Scientist: The target is an HPt (histidine-containing phosphotransfer) domain-containing protein from Sphingomonas: MRNETGLQFRLAQAKEACIERMQGTADWLIATDPSDRDALRQCGHRLVGTLGSFGFGDAARMASALERACDAEPEQVRLAALTLAETLRTLPR

The starting binder is a nanobody, numbered sequentially along its chain: QVQLVESGGGPVEAGGSLRLSCAASGRTAGRSNFAWFRQAPGKEREFLSVLFRSLRPASIADSVKGRFTMSRDPAKITVYLQMNGLKPEDTAVYYCAAIPFGVPLYGLSPDEGYDWGQGTQVTVSS

Computed backbone of the complex, before any changes:
Amino acid sequence: MRNETGLQFRLAQAKEACIERMQGTADWLIATDPSDRDALRQCGHRLVGTLGSFGFGDAARMASALERACDAEPEQVRLAALTLAETLRTLPR
Amino acid sequence: QVQLVESGGGPVEAGGSLRLSCAASGRTAGRSNFAWFRQAPGKEREFLSVLFRSLRPASIADSVKGRFTMSRDPAKITVYLQMNGLKPEDTAVYYCAAIPFGVPLYGLSPDEGYDWGQGTQVTVSS
């Protein structure tokens, strides 16, 4: 079993890698047509778990909001996706 | 909490232009997204535009796209709504809203988590 110092270092590396992956996800969200509802819903669903596990509670809430918005009008879907993208781009490091 | 003060409203002839301003202050103003809404008499508050802190350009509602634009002063926390080609149906109270980090944008409806200004009246005569 690793000591707490070694575990904390590995968790910080994983968190930073997550933040870097989220930048690509933000770009995808910005570019994705709001009519791609299934893809956007799946993105929101997947990100809720990932973001929550790294302590990004506000971002997880935005991902949940996108998942719920995907049955709404395209303008609302696009706004939810952009809100999530903005949040992903401003994750605390 | 963000404090918001709208200005620039008033009477205008149809076809005319107005520029609304919203001065923001408070501890979290620099981390907020900003939106414009309007409310005509007897109607629900209508989303017009949002300017995200880092994303560009602003998102504009289809009903006013091509006539309204939203911008921000790069030197201070002031956002603007430029309204061109005004019509009598644009008559409403216009509201600025600050959307704190972590508060969802529900798009077309006001949200309880927003900080709101007092509103500024725009009256478009035919």

Colleague: The structures and binding changes all come from a computational model that assesses predicted interfaces, and none is measured.

Scientist: What happens in the first trial, with L55→K in the binder's CDR2?

Colleague: Predicted affinity decreases sharply. Leucine rests against the target's L82, E86 and R89, with a backbone hydrogen bond to E86, whereas the lysine variant cannot be placed reliably. A charged tip probably suits this partly nonpolar site poorly, especially beside the positive R89. The starting design remains the parent sequence.

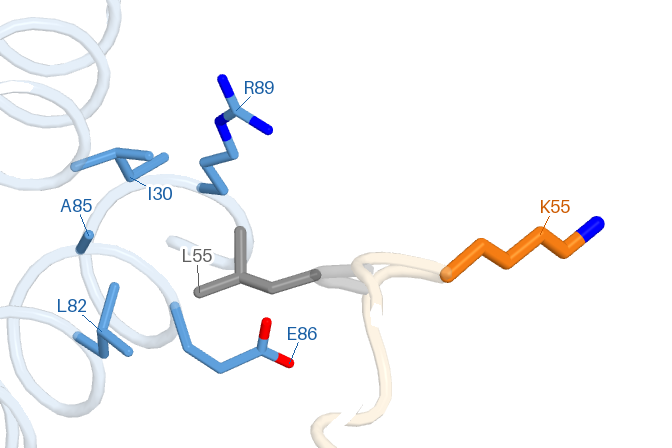
Binder L55→K laid onto the parent's pose, with the old side chain gray, the new one orange, and target I30, L82, A85, E86 and R89 blue. These views use one predicted model apiece and draw its polar contacts as dashes; a bond that most other predictions lack is treated as absent in the text.

Scientist: And N33→H, in the binder's CDR1?

Colleague: Computed binding goes down. Asparagine only grazes the target's E86, and the histidine variant has no dependable pose. The ring may be harder to accommodate, but so faint a contact doesn't explain the loss.

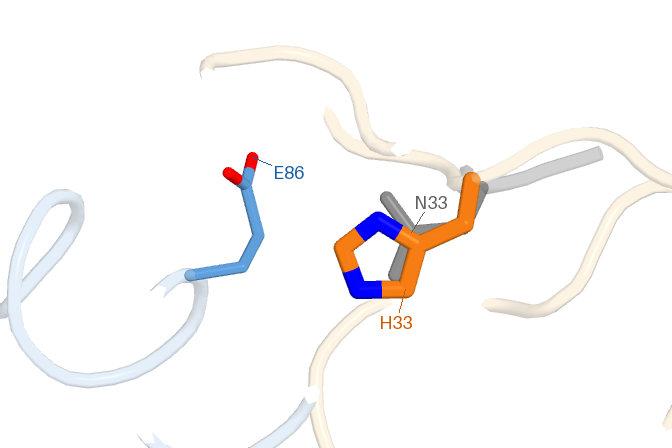
Binder N33→H beside target E86.

Scientist: How does the binder fare with R53→Y in CDR2?

Colleague: That replacement is computed to be unfavorable. Arginine engages the target's E86 through a backbone hydrogen bond, which tyrosine could in principle also make. The variant's placement is uncertain, so a poor fit of the bulky ring is only a guess.

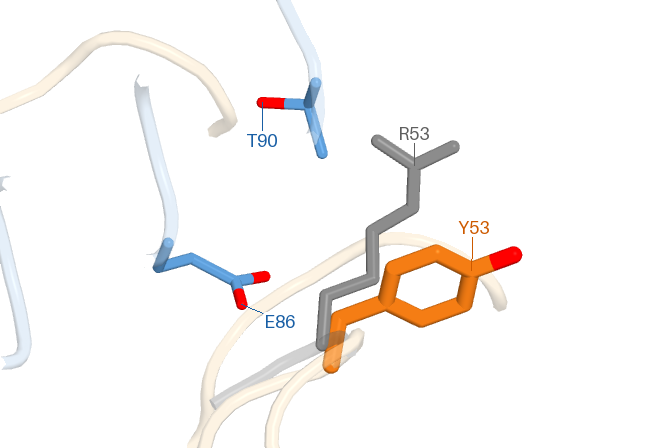
Binder R53→Y with target E86 and T90.

Scientist: What about P104→Q in the binder's CDR3?

Colleague: Predicted affinity is about the same. Proline lies against the target's M62, and glutamine reaches both M62 and A65. The longer reach may be offset by losing proline's rigidity, and the parent sequence stays as it is.

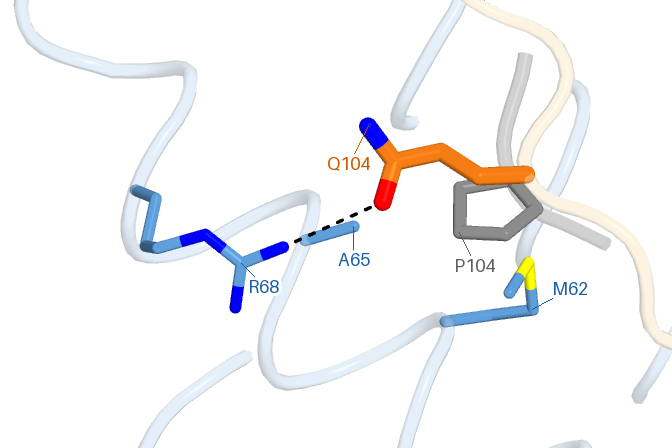
Binder P104→Q near target M62, A65 and R68.

Scientist: Further along that loop, what does G107→N do?

Colleague: Computed binding hardly moves. Glycine brushes the target's L79, while asparagine brushes Q76. Elsewhere, binder Y106 gains packing against target A65 and A69, and binder L108 against target L79. These additions bring no clear benefit, so glycine stays.

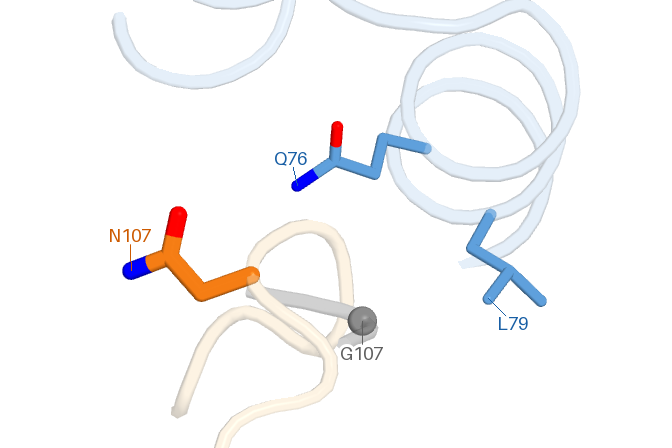
Binder G107→N with target Q76 and L79.

Scientist: And L108→T at the neighboring binder position?

Colleague: It is computed to be neutral and isn't carried forward. Leucine only skims the target's E75 and Q76, and the smaller, more polar threonine makes no lasting contact. This side chain seems to contribute little to the interface.

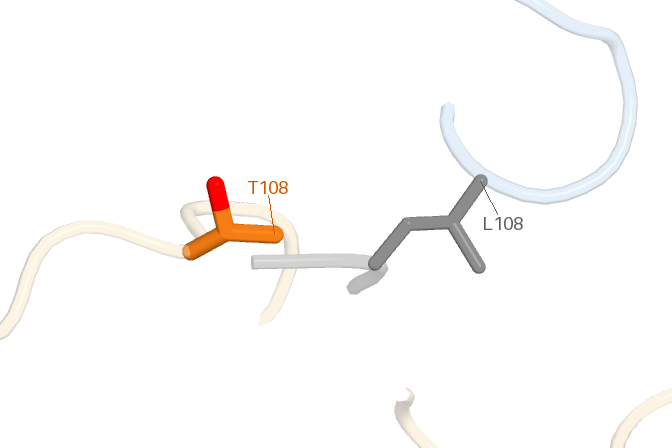
Binder L108→T, with the old binder laid onto the new pose and no target residue close enough to draw.

Scientist: Back in the binder's CDR2, F52→Y adds a hydroxyl. What follows?

Colleague: Predicted affinity is lower. Phenylalanine sits against the target's L82, T83 and E86, and with tyrosine no trustworthy arrangement emerges. The hydroxyl may lack room there, or lose its surrounding water without finding a hydrogen-bond partner.

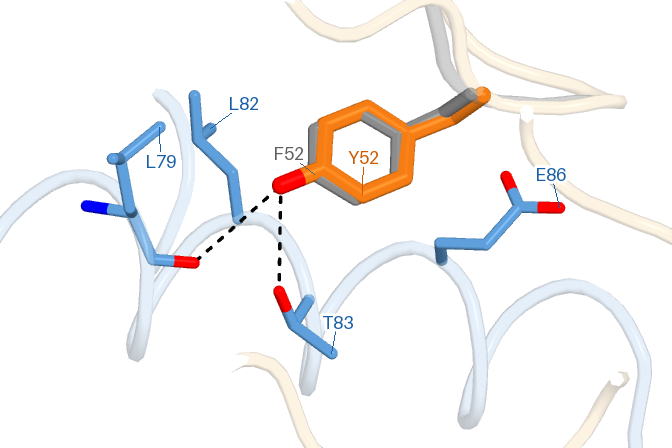
Binder F52→Y among target L79, L82, T83 and E86.

Scientist: What does the trial of L55→Y in the same loop show?

Colleague: Computed binding goes down. Leucine's packing against target L82, E86 and R89 gives way to a poorly defined complex. Since lysine also loses here, the site appears to prefer a moderately sized nonpolar side chain to a longer one with a polar end.

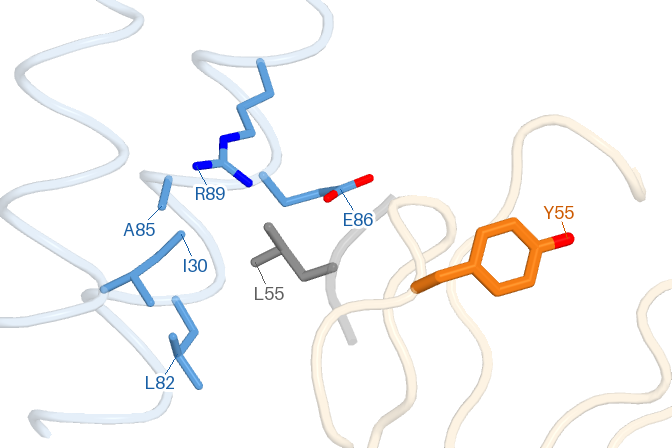
Binder L55→Y with target I30, L82, A85, E86 and R89.

Scientist: How about S54→T, also in the binder's CDR2?

Colleague: Predicted affinity increases greatly, and T54 enters the parent sequence. Serine hydrogen-bonds to the target's E86 through both backbone and side chain. Threonine preserves that bonding, packs against E86 and adds a hydrogen bond to the target's R89. Its extra methyl plausibly fills space while the branched side chain holds the hydroxyl in a useful orientation.

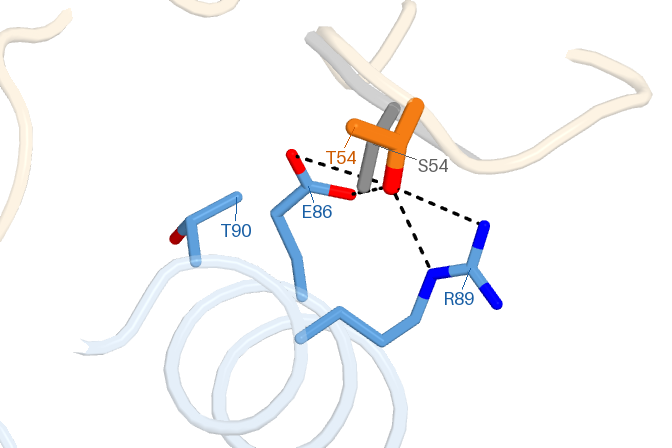
Binder S54→T beside target E86, R89 and T90.

Scientist: With T54 in the binder, what does R53→P do?

Colleague: It is computed to be unfavorable. The backbone hydrogen bond to the target's E86 disappears, and proline simply leans against that residue. Proline has no backbone NH to offer a carboxylate, which is a likely reason for the loss.

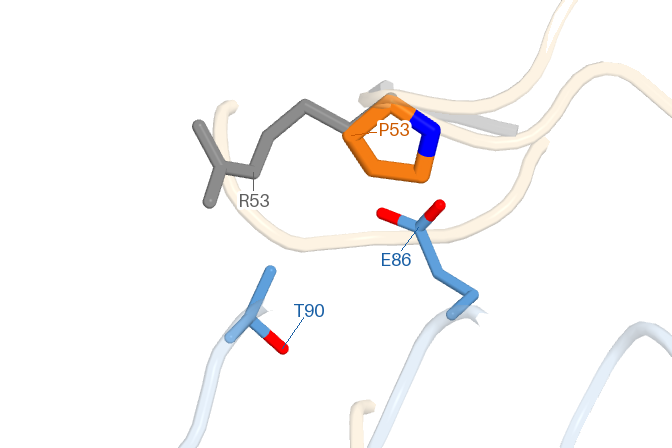
Binder R53→P with target E86 and T90.

Scientist: And the binder replacement F52→L?

Colleague: Computed binding goes down steeply. The phenyl ring covers target L82, T83 and E86, whereas the leucine variant finds no convincing pose. Being hydrophobic is apparently not enough, perhaps because a branched chain cannot reproduce the ring's broad, flat surface.

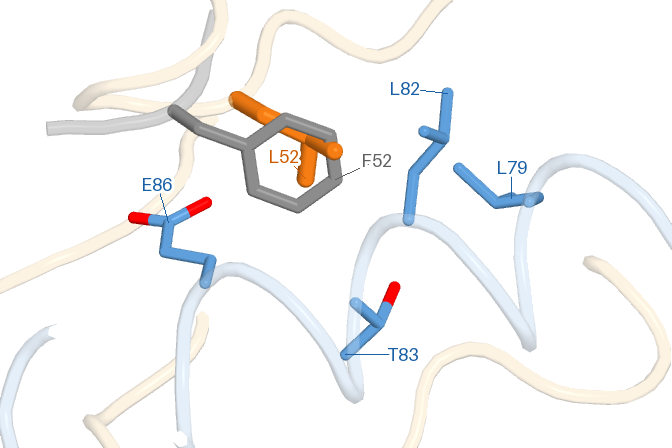
Binder F52→L near target L79, L82, T83 and E86.

Scientist: What if the binder loses a side chain, with R53→G?

Colleague: Predicted affinity is essentially unchanged, so the parent sequence keeps arginine. Glycine retains the backbone hydrogen bond to the target's E86, which suggests that the backbone matters more than the positive charge. That fits the proline result, though tyrosine shows that a side chain can still interfere.

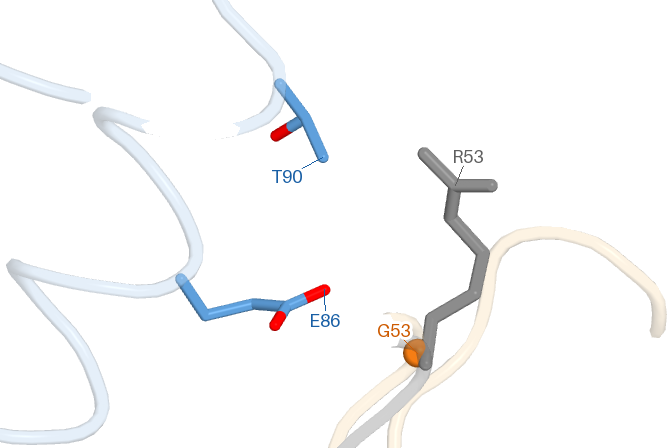
Binder R53→G beside target E86 and T90.

Scientist: In the binder's CDR3, how does P104→R compare with the parent sequence?

Colleague: Its predicted affinity is lower. Arginine extends proline's contact with target M62 to include A65, just as glutamine does without penalty in the earlier parent, so packing doesn't explain it. One possibility is that a positive charge is unwelcome near the target's R61.

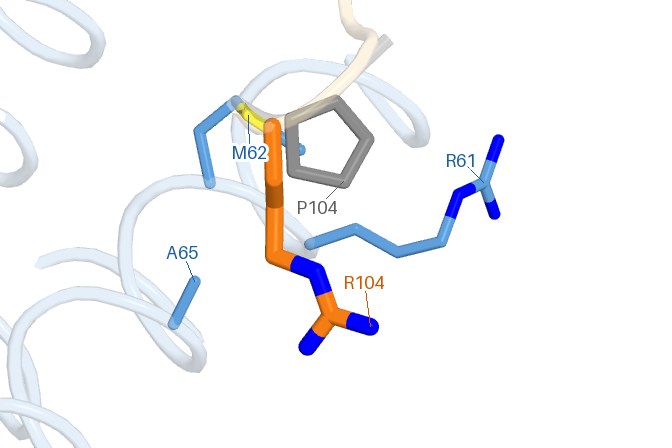
Binder P104→R with target R61, M62 and A65.

Scientist: What comes of G102→A in that loop?

Colleague: Computed binding holds level, and glycine is retained. Glycine makes a backbone hydrogen bond to the target's R61, while alanine instead rests against D58. The lost bond and the new packing may roughly cancel.

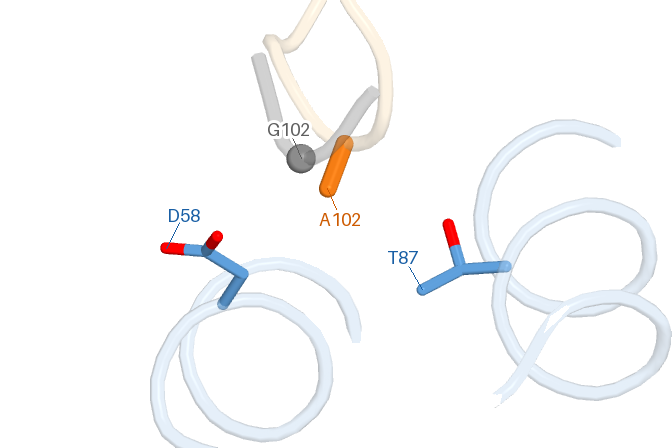
Binder G102→A near target D58 and T87.

Scientist: And F52→G in the binder's CDR2?

Colleague: Predicted affinity is far lower. Glycine removes the ring that meets target L82, T83 and E86, and the binder's position becomes unreliable. Together with tyrosine and leucine, this points to a site closely matched to phenylalanine's size, shape and nonpolar character.

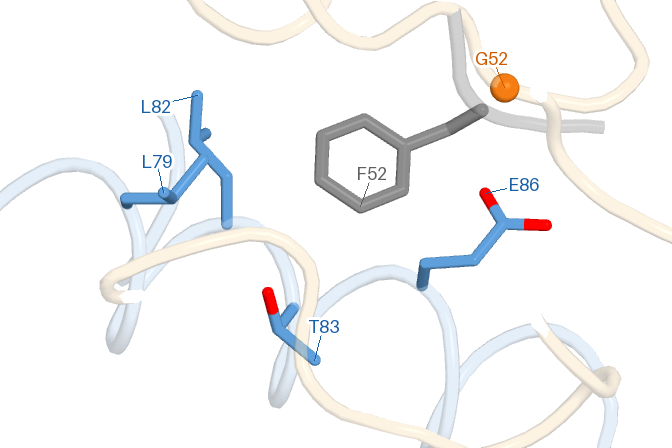
Binder F52→G laid onto the parent's pose, with target L79, L82, T83 and E86.

Scientist: How does the trial of F101→P in the binder's CDR3 turn out?

Colleague: Computed binding goes up, and P101 joins T54 in the parent sequence. Phenylalanine lies against the target's T87, while proline makes only glancing contact with D58. The contacts don't account for the gain. Proline restricts the backbone and might steady a suitable loop shape, but that is conjecture.

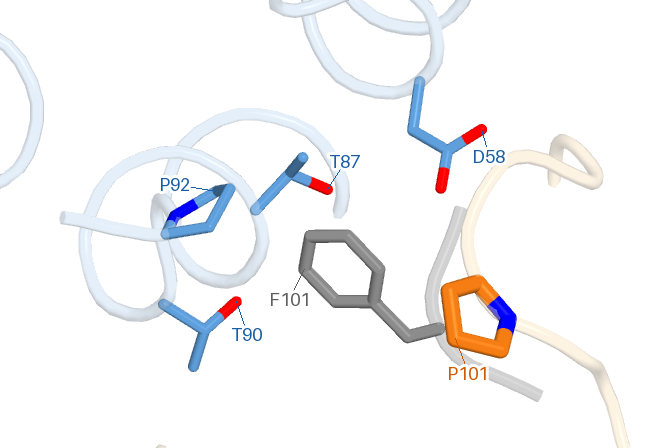
Binder F101→P with target D58, T87, T90 and P92.

Scientist: On that parent sequence, what does G107→V do in CDR3?

Colleague: It is computed to be favorable, and V107 is carried forward. Where glycine scarcely reaches target L79, valine nestles against E75 and Q76 and forms a backbone hydrogen bond to Q76. Binder P104 also gains packing against target A65, and binder L105 a backbone hydrogen bond to Q76, although binder Y106 loses its hydrogen bond to target R68.

A compact, branched side chain may help seat the loop along this helix. Asparagine brings no such gain, though it is judged against an earlier parent.

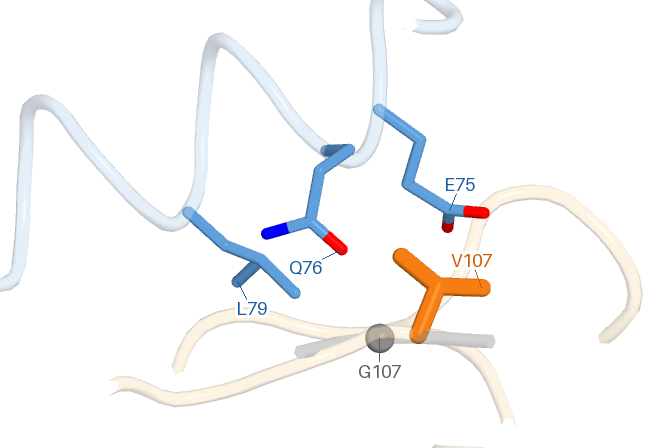
Binder G107→V beside target E75, Q76 and L79.

Scientist: What about L105→I in the same loop?

Colleague: Predicted affinity stays much the same, so leucine remains. Isoleucine keeps the backbone hydrogen bond to the target's Q76 but gives up the packing against L79. That particular side-chain contact appears dispensable.

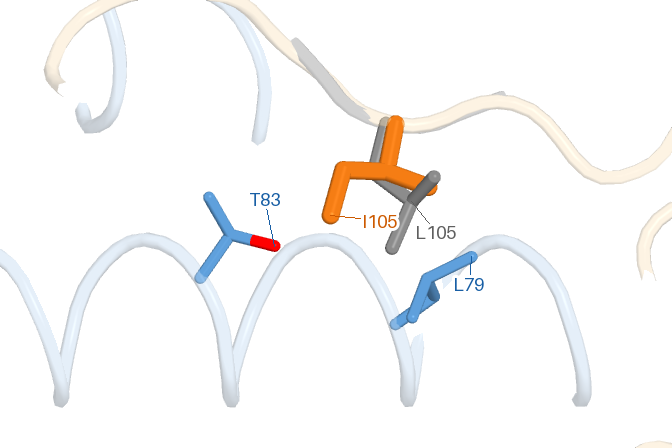
Binder L105→I with target L79 and T83.

Scientist: Which design is best overall?

Colleague: The one combining S54→T, F101→P and G107→V, with a confidently modelled interface and far higher predicted affinity than the start: QVQLVESGGGPVEAGGSLRLSCAASGRTAGRSNFAWFRQAPGKEREFLSVLFRTLRPASIADSVKGRFTMSRDPAKITVYLQMNGLKPEDTAVYYCAAIPPGVPLYVLSPDEGYDWGQGTQVTVSS

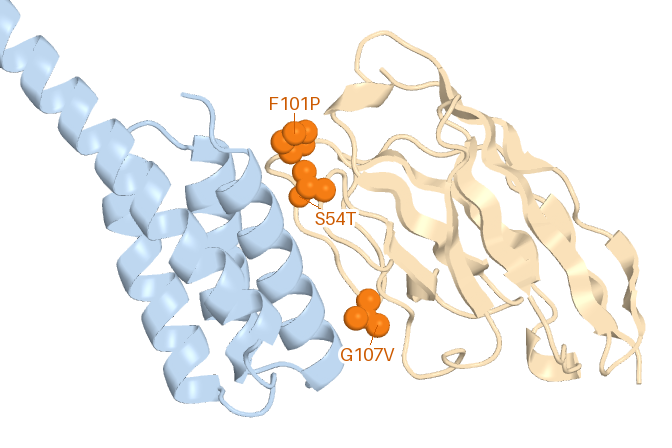
The whole final complex, with the target pale blue, the binder pale orange, and the side chains from S54→T, F101→P and G107→V as orange spheres.

Scientist: So what does this target want from a binder?

Colleague: The predictions favor a closely fitted CDR2 against the target helix bearing L82, T83, E86 and R89. On the binder, that means phenylalanine at 52, threonine at 54 to combine hydrogen bonding with packing, and leucine at 55, with the backbone of 53 through 55 free to bond to target E86.

In CDR3, they favor proline at 101 and a compact, branched valine at 107 against target E75 and Q76. Binder P104 covers target M62 and A65, while binder L105 and the untested framework residue F47 meet target L79. There is some latitude at binder positions 102, 104, 105 and 108, where certain replacements leave computed binding level.

The predictions argue against shrinking the binder's F52 or adding a hydroxyl to it, and against lysine or tyrosine at 55, proline or tyrosine at 53, and arginine at 104. Extra contacts alone do not reliably raise predicted affinity. The favored binder keeps its hydrogen bonds to target E86 and adds small, well-fitted side chains along that helix.